# Reading a minibinder interface on the exonuclease VII small subunit

The binder covers a long, helical surface of the exodeoxyribonuclease 7 small subunit from a Bacillota bacterium, where nonpolar side chains lie among charged ones. It is a 93-residue helical minibinder. Every structure and verdict here comes from prediction, and none from experiment.

Target sequence: MDERNTFEENFARLEQIIRELEQGDVALEKSLSLFEEGIQLVRRCSRQLDAAEARIAKLVVDEEGEPRIVPFSLEADDEEI

Starting binder: SEFEEEEDDLYEFVRENSERVAELLEPLLDNMFGIVIRKLDEEAFDRVIELVAESAKDFSPPFAEIIARHAEHFREEFRERKEEREEEEEEEE

The two are predicted to dock like this:
Amino acid sequence: MDERNTFEENFARLEQIIRELEQGDVALEKSLSLFEEGIQLVRRCSRQLDAAEARIAKLVVDEEGEPRIVPFSLEADDEEI
Amino acid sequence: SEFEEEEDDLYEFVRENSERVAELLEPLLDNMFGIVIRKLDEEAFDRVIELVAESAKDFSPPFAEIIARHAEHFREEFRERKEEREEEEEEEE
Repeated sequence: MDERNTFEENFARLEQIIRELEQGDVALEKSLSLFEEGIQLVRRCSRQLDAAEARIAKLVVDEEGEPRIVPFSLEADDEEI
Repeated sequence: SEFEEEEDDLYEFVRENSERVAELLEPLLDNMFGIVIRKLDEEAFDRVIELVAESAKDFSPPFAEIIARHAEHFREEFRERKEEREEEEEEEE
């Protein structure tokens, strides 16, 4: 599963919602439903960024250049050979 | 060197995408607020304000500030438009 792919999917849906609301000929009840979904998408994107930021803070705590990164691709290297 | 490059990539990812999300939050709020103001629907106003207030509890300070600032303007604008409508109706009597 690609975490960046899910983020981009959420972001793309948010852009679509904004365009639909901008047109202004959507029924009020539909507009409210779209708005609620949009707020939840912003929340999901924000939480994904918070998780990435927490990984950055962990890297900084390794003061003397210890390359203790937890890359998502560790298992991918095994698959090549 | 190589460790610095990887750390820089992560910082750029978070920074760039945080800006992207913030740039969409503002039009999301303004477009919905504009719909409610054009309709002057009090029930919709109350529902949107409640949703915004509830969501502000879940966001980090930068996003919460955006929400609060736009919601304050929305409240003022809706009240002014309602007063204008009511004055027009009274004059017609």

Each step makes one or more substitutions in the parent, the best binder so far, and is judged against it.

## Step 1

Q: What follows from R to E at position 20, in the binder's first helix?

A: The calculation strongly disfavors it. The parent's R20 forms a salt bridge with target E8 and rests against target F11, whereas the variant has no reliable pose. Placing one negative charge beside another may be the cause. The parent stays.

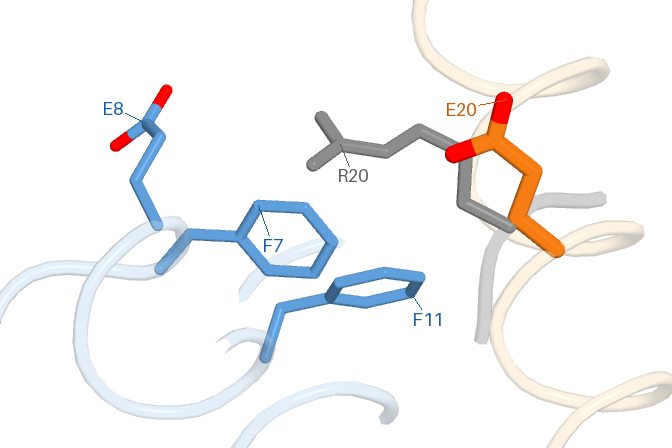
R to E at position 20 near target F7, E8 and F11, with the old side chain gray, the new one orange and target residues blue. Only one of the repeated predictions is pictured each time, with dashes for its possible hydrogen bonds; the text goes by what most predictions agree on, which may be fewer bonds.

## Step 2

Q: How do R to K at position 20 and N to A at position 31, both in helix 1, fare?

A: The calculation is indifferent, so the parent stands. Binder K20 keeps the positive charge and touches target F11, without the salt bridge. Binder A31 retains target L21 but loses target E22 and the hydrogen bond to the target's I18 backbone. Neither polar link appears essential.

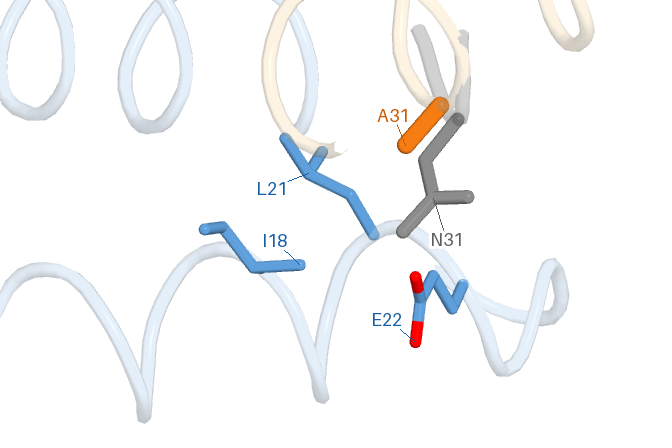
N to A at position 31, with target I18, L21 and E22.

## Step 3

Q: What about L to F at position 29, in helix 1, with F to I at position 63, in helix 3?

A: The pair is neither favored nor disfavored, and is not kept. Binder F29 meets target F35 as leucine did, while binder I63 gives up the contact with target S46. Other packing shifts a little, with no net benefit.

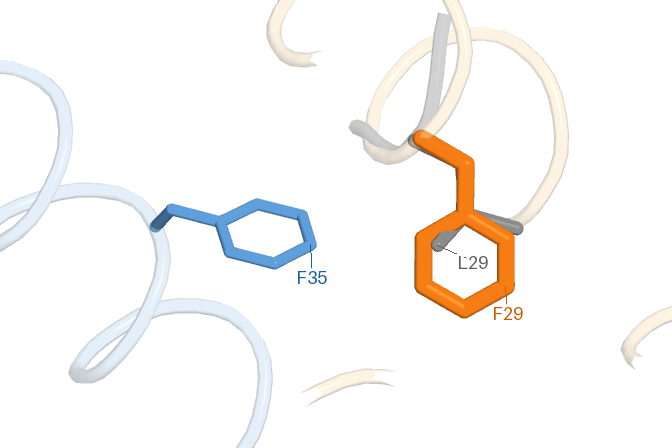
L to F at position 29 beside target F35, with the old binder laid onto the new pose.

## Step 4

Q: Does the calculation favor N to D at position 31 with D to E at position 41, in the loop after helix 1?

A: It disfavors them strongly, and the parent remains. No dependable pose emerges. Binder position 31 lies against target E22, so a new negative charge could be repelled. However, binder D41, which touched target L28, changes too and may share the blame.

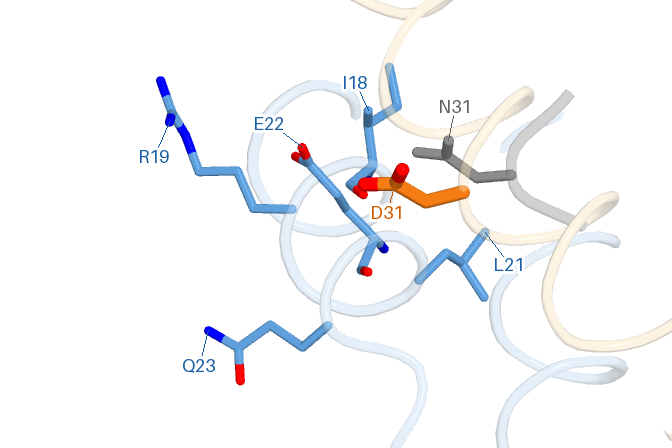
N to D at position 31, laid onto the parent's pose near target I18, L21 and E22.

## Step 5

Q: What does R to K at position 38, in helix 1, do?

A: The calculation sees little difference. Binder R38 only grazes target G24, and lysine makes no lasting contact, as might be expected at the rim of an interface. The parent is unchanged.

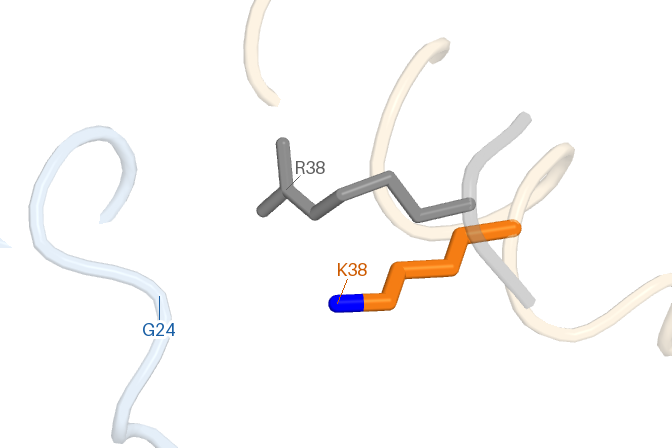
R to K at position 38, with target G24.

## Step 6

Q: How is R to I at position 20 received?

A: It is heavily disfavored and discarded. The binder's placement becomes uncertain. Isoleucine is nonpolar like target F11, but lacks the reach and charge of arginine or lysine, which probably suit the neighboring target E8.

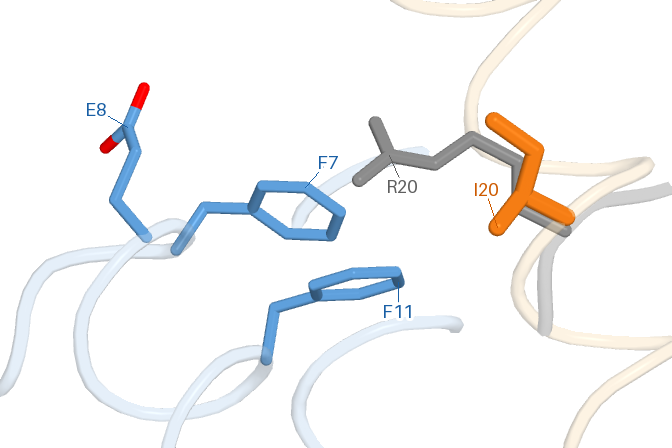
R to I at position 20, with target F7, E8 and F11.

## Step 7

Q: What comes of F to L at position 3 and Y to F at position 11, early in helix 1?

A: The result is level with the parent, which stays. Binder L3 brushes target L59, where phenylalanine had no stable contact. Binder F11, lacking tyrosine's hydroxyl, touches target I56 more lightly. These small changes seem to matter little.

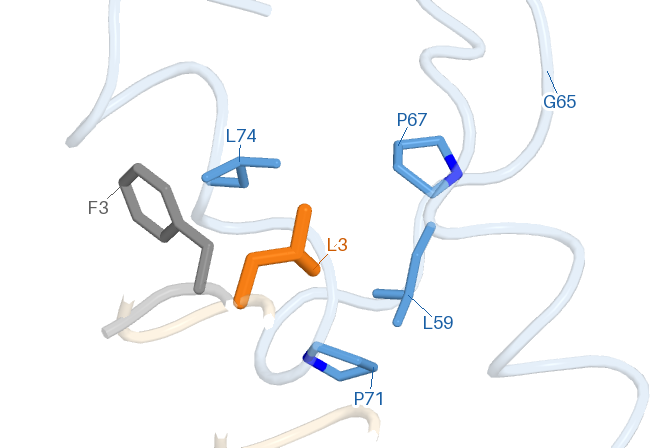
F to L at position 3, with target L59, G65, P67, P71 and L74.

## Step 8

Q: How do R to Q at position 20 and M to V at position 32, in helix 1, compare with the parent?

A: The calculation disfavors them, and they are dropped. Binder Q20 keeps target F11 but has no charge for the salt bridge. Binder M32 spanned target S31, L32 and F35, while the shorter valine reaches only F35. Binder N31 also loses its hydrogen bond. Either substitution could be responsible.

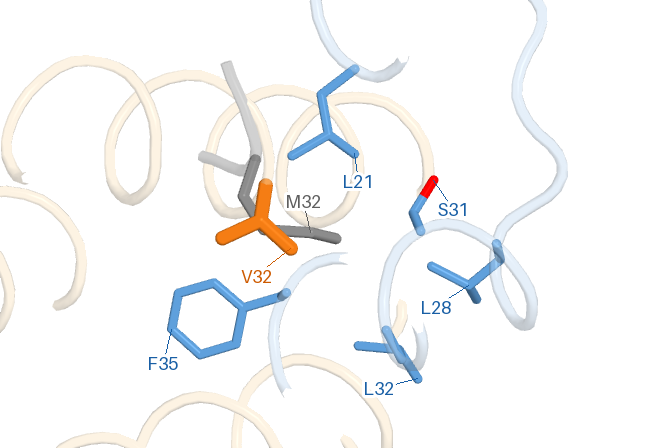
M to V at position 32, with target S31, L32 and F35.

## Step 9

Q: What happens with L to F at position 28, in helix 1?

A: It is a draw in the calculation, so leucine stays. Binder L28 nestles among target I18, F35, G38 and I39. The ring keeps these and adds target L14, I17 and L21, though binder V21 loses target C45. This nonpolar pocket seems to have room, but filling it further brings no advantage.

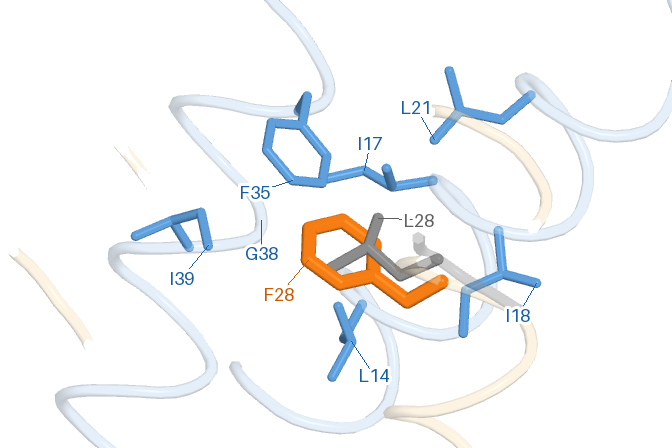
L to F at position 28, among target L14, I17, I18, L21, F35, G38 and I39.

## Step 10

Q: How does the binder take S to V at position 18, in helix 1, with D to M at position 41?

A: The pair is strongly disfavored and set aside. Binder S18 skimmed target L49 and binder D41 lay against target L28, but the variant cannot be placed with confidence. Aspartate can cap a helix, so D41 may help shape its loop. That would fit step 4, although neither step isolates it.

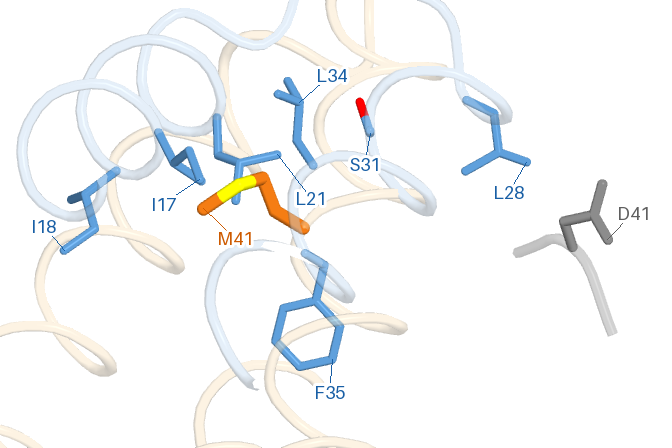
D to M at position 41, laid onto the parent's pose near target L21, L28 and S31.

## Step 11

Q: What is the effect of R to W at position 38 and K to R at position 39, late in helix 1?

A: The calculation disfavors them by a wide margin, leaving the parent in place. Binder W38 finds no steady partner. Binder K39 packed against target L28, while arginine only grazes it and target V26. Binder D41 loses target L28 too, and binder N31 its hydrogen bond. This end may be loosened, though the contacts hardly explain so large a drop.

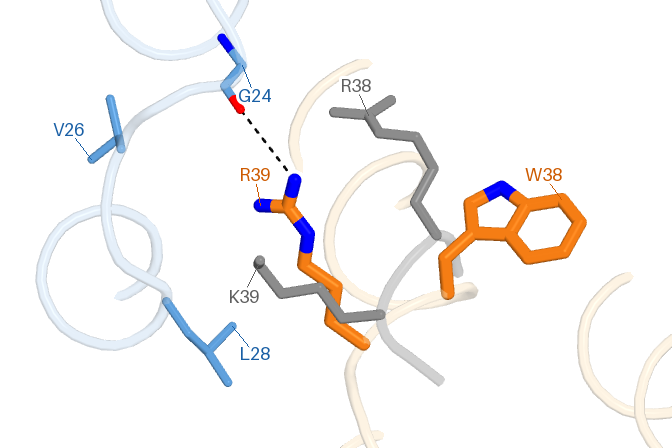
R to W at position 38 and K to R at position 39, with target G24, V26 and L28.

## Step 12

Q: Where do V to S at position 21 and L to H at position 29, both in helix 1, lead?

A: They are disfavored and not carried forward. Binder V21 sat against target F7, F11 and C45, which serine scarcely reaches. Binder H29 still meets target F35. Both substitutions bring polar groups to a greasy surface, a plausible cost that cannot be assigned to either alone.

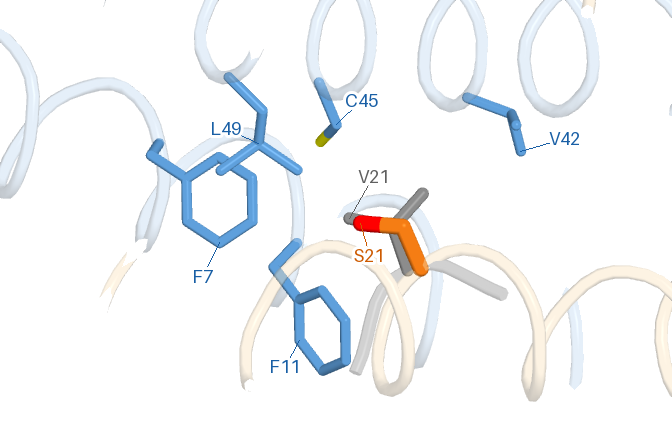
V to S at position 21, with target F7, F11, V42, C45 and L49.

## Step 13

Q: And R to K at position 20 with M to A at position 32?

A: This combination is disfavored, so the parent holds. Binder K20 again lacks the salt bridge, and binder N31 loses its hydrogen bond. Binder A32 keeps target F35 but loses target S31 and L32. Since lysine was tolerated in step 2, suspicion falls on the shortened position 32, echoing step 8.

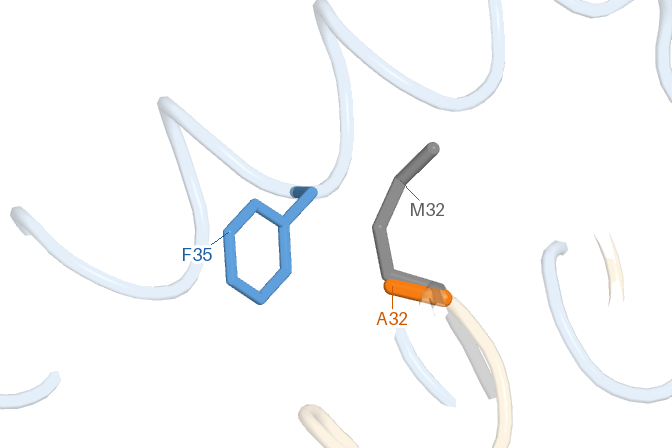
M to A at position 32 beside target F35, with the old binder laid onto the new pose.

## Step 14

Q: What does the calculation make of N to R at position 17, in helix 1?

A: It favors the substitution, and this variant becomes the parent. Arginine touches target F7 and L49, as asparagine did. Nearby, binder E7 gains target V60, binder Y11 gains target E53, and binder V14 trades target A52 and E53 for L49. The longer, positive side chain may suit this acidic target, but no new salt bridge appears, and the contacts leave the cause open.

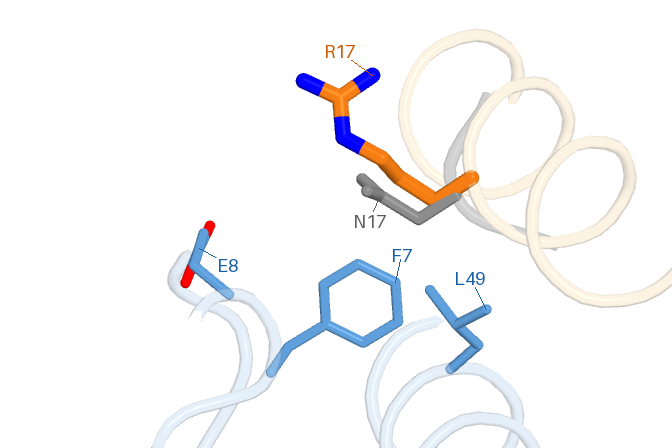
N to R at position 17, with target F7, E8 and L49.

## Step 15

Q: How does S to Q at position 60, in the loop before helix 3, turn out?

A: The calculation has no preference, and serine is retained. A glancing contact with target S46 gives way to an equally light one with target D50, so the extra length seems to add little.

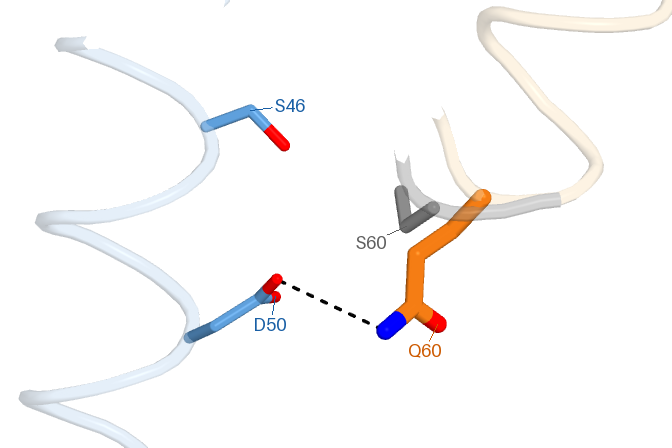
S to Q at position 60, with target S46 and D50.

## Step 16

Q: Does V to I at position 14, in helix 1, change the assessment?

A: It is neither favored nor disfavored, and the parent stays. Isoleucine keeps valine's contact with target L49 and extends to target A52, E53, I56 and F72. As in step 9, broader packing need not improve a design.

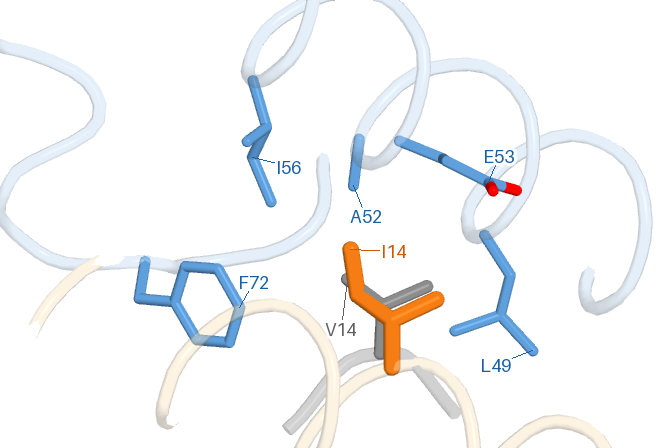
V to I at position 14, with target L49, A52, E53, I56 and F72.

## Step 17

Q: What results from L to Y at position 28?

A: Tyrosine is sharply disfavored and rejected. No trustworthy pose remains, where leucine had fitted between target I18, F35, G38 and I39. Phenylalanine was tolerated in the earlier parent, so the likely problem is the hydroxyl, which would be costly to bury in a nonpolar pocket.

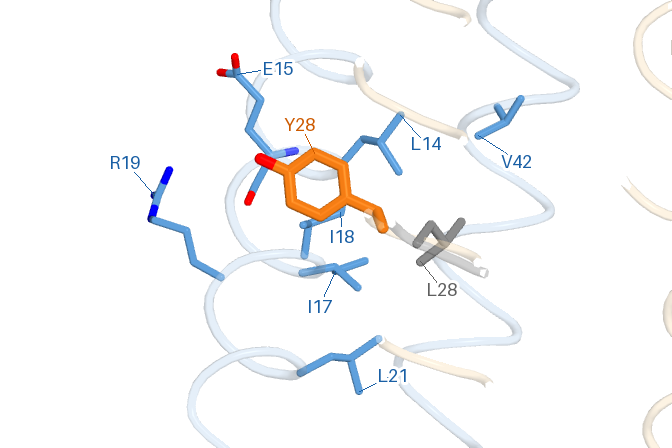
L to Y at position 28, laid onto the parent's pose near target L14, I17, I18 and L21.

## Step 18

Q: How do S to T at position 18 and P to R at position 27, both in helix 1, fare?

A: The calculation favors them, and both are carried forward. Binder T18 skims target L49 as serine did. Binder R27 keeps proline's contact with target I18 and adds a salt bridge to target E22. Binder S60 gains a hydrogen bond to target D50, while binder N31 loses its own hydrogen bond and its contact with target L21. The new charge pair and removal of a helix-kinking proline could both help, but threonine's share is unknown.

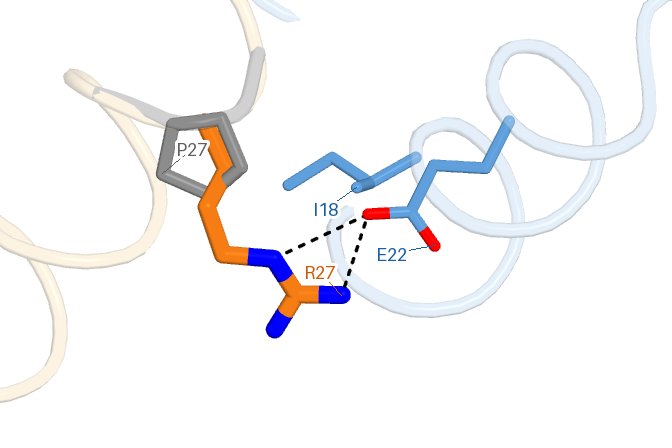
P to R at position 27, with target I18 and E22.

## What this target wants

The best design comes from step 18 and carries R17, T18 and R27. Its predicted interface is confident, and the calculation strongly favors it over the start.

Final binder: SEFEEEEDDLYEFVRERTERVAELLERLLDNMFGIVIRKLDEEAFDRVIELVAESAKDFSPPFAEIIARHAEHFREEFRERKEEREEEEEEEE

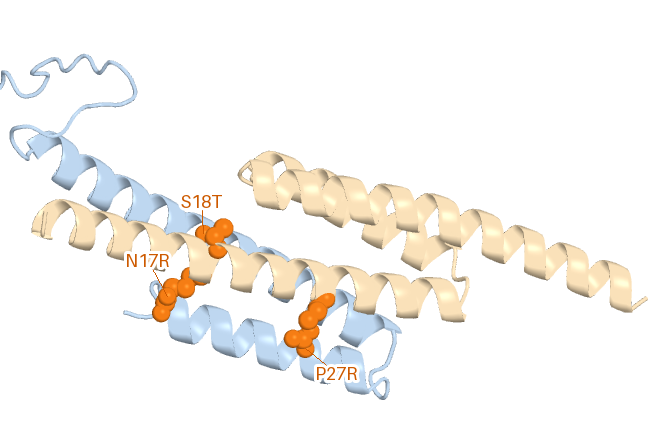
The final complex, with the target pale blue, the binder pale orange and side chains that differ from the start as orange spheres.

The predictions favor a nonpolar stripe along the binder's first helix. Binder V21 and L24 cover target F11, binder L25 meets target V42, and binder L28, L29 and M32 gather around target F35, joined by L51 and V52 from helix 2. Position 28 takes leucine or phenylalanine, and position 32 appears to prefer methionine's reach.

Beside the stripe, the predictions favor long, positive side chains: arginine at binder position 17, arginine or lysine at 20, and, as part of a paired change, arginine at 27 facing target E22. Binder D58 supplies the opposite charge for target R43.

They argue against glutamate or isoleucine at binder position 20 and tyrosine at 28. Less certainly, because these changes came in pairs, they discourage polar residues at 21 and 29, aspartate at 31, shorter side chains at 32, and disturbing the turn from 38 to 41.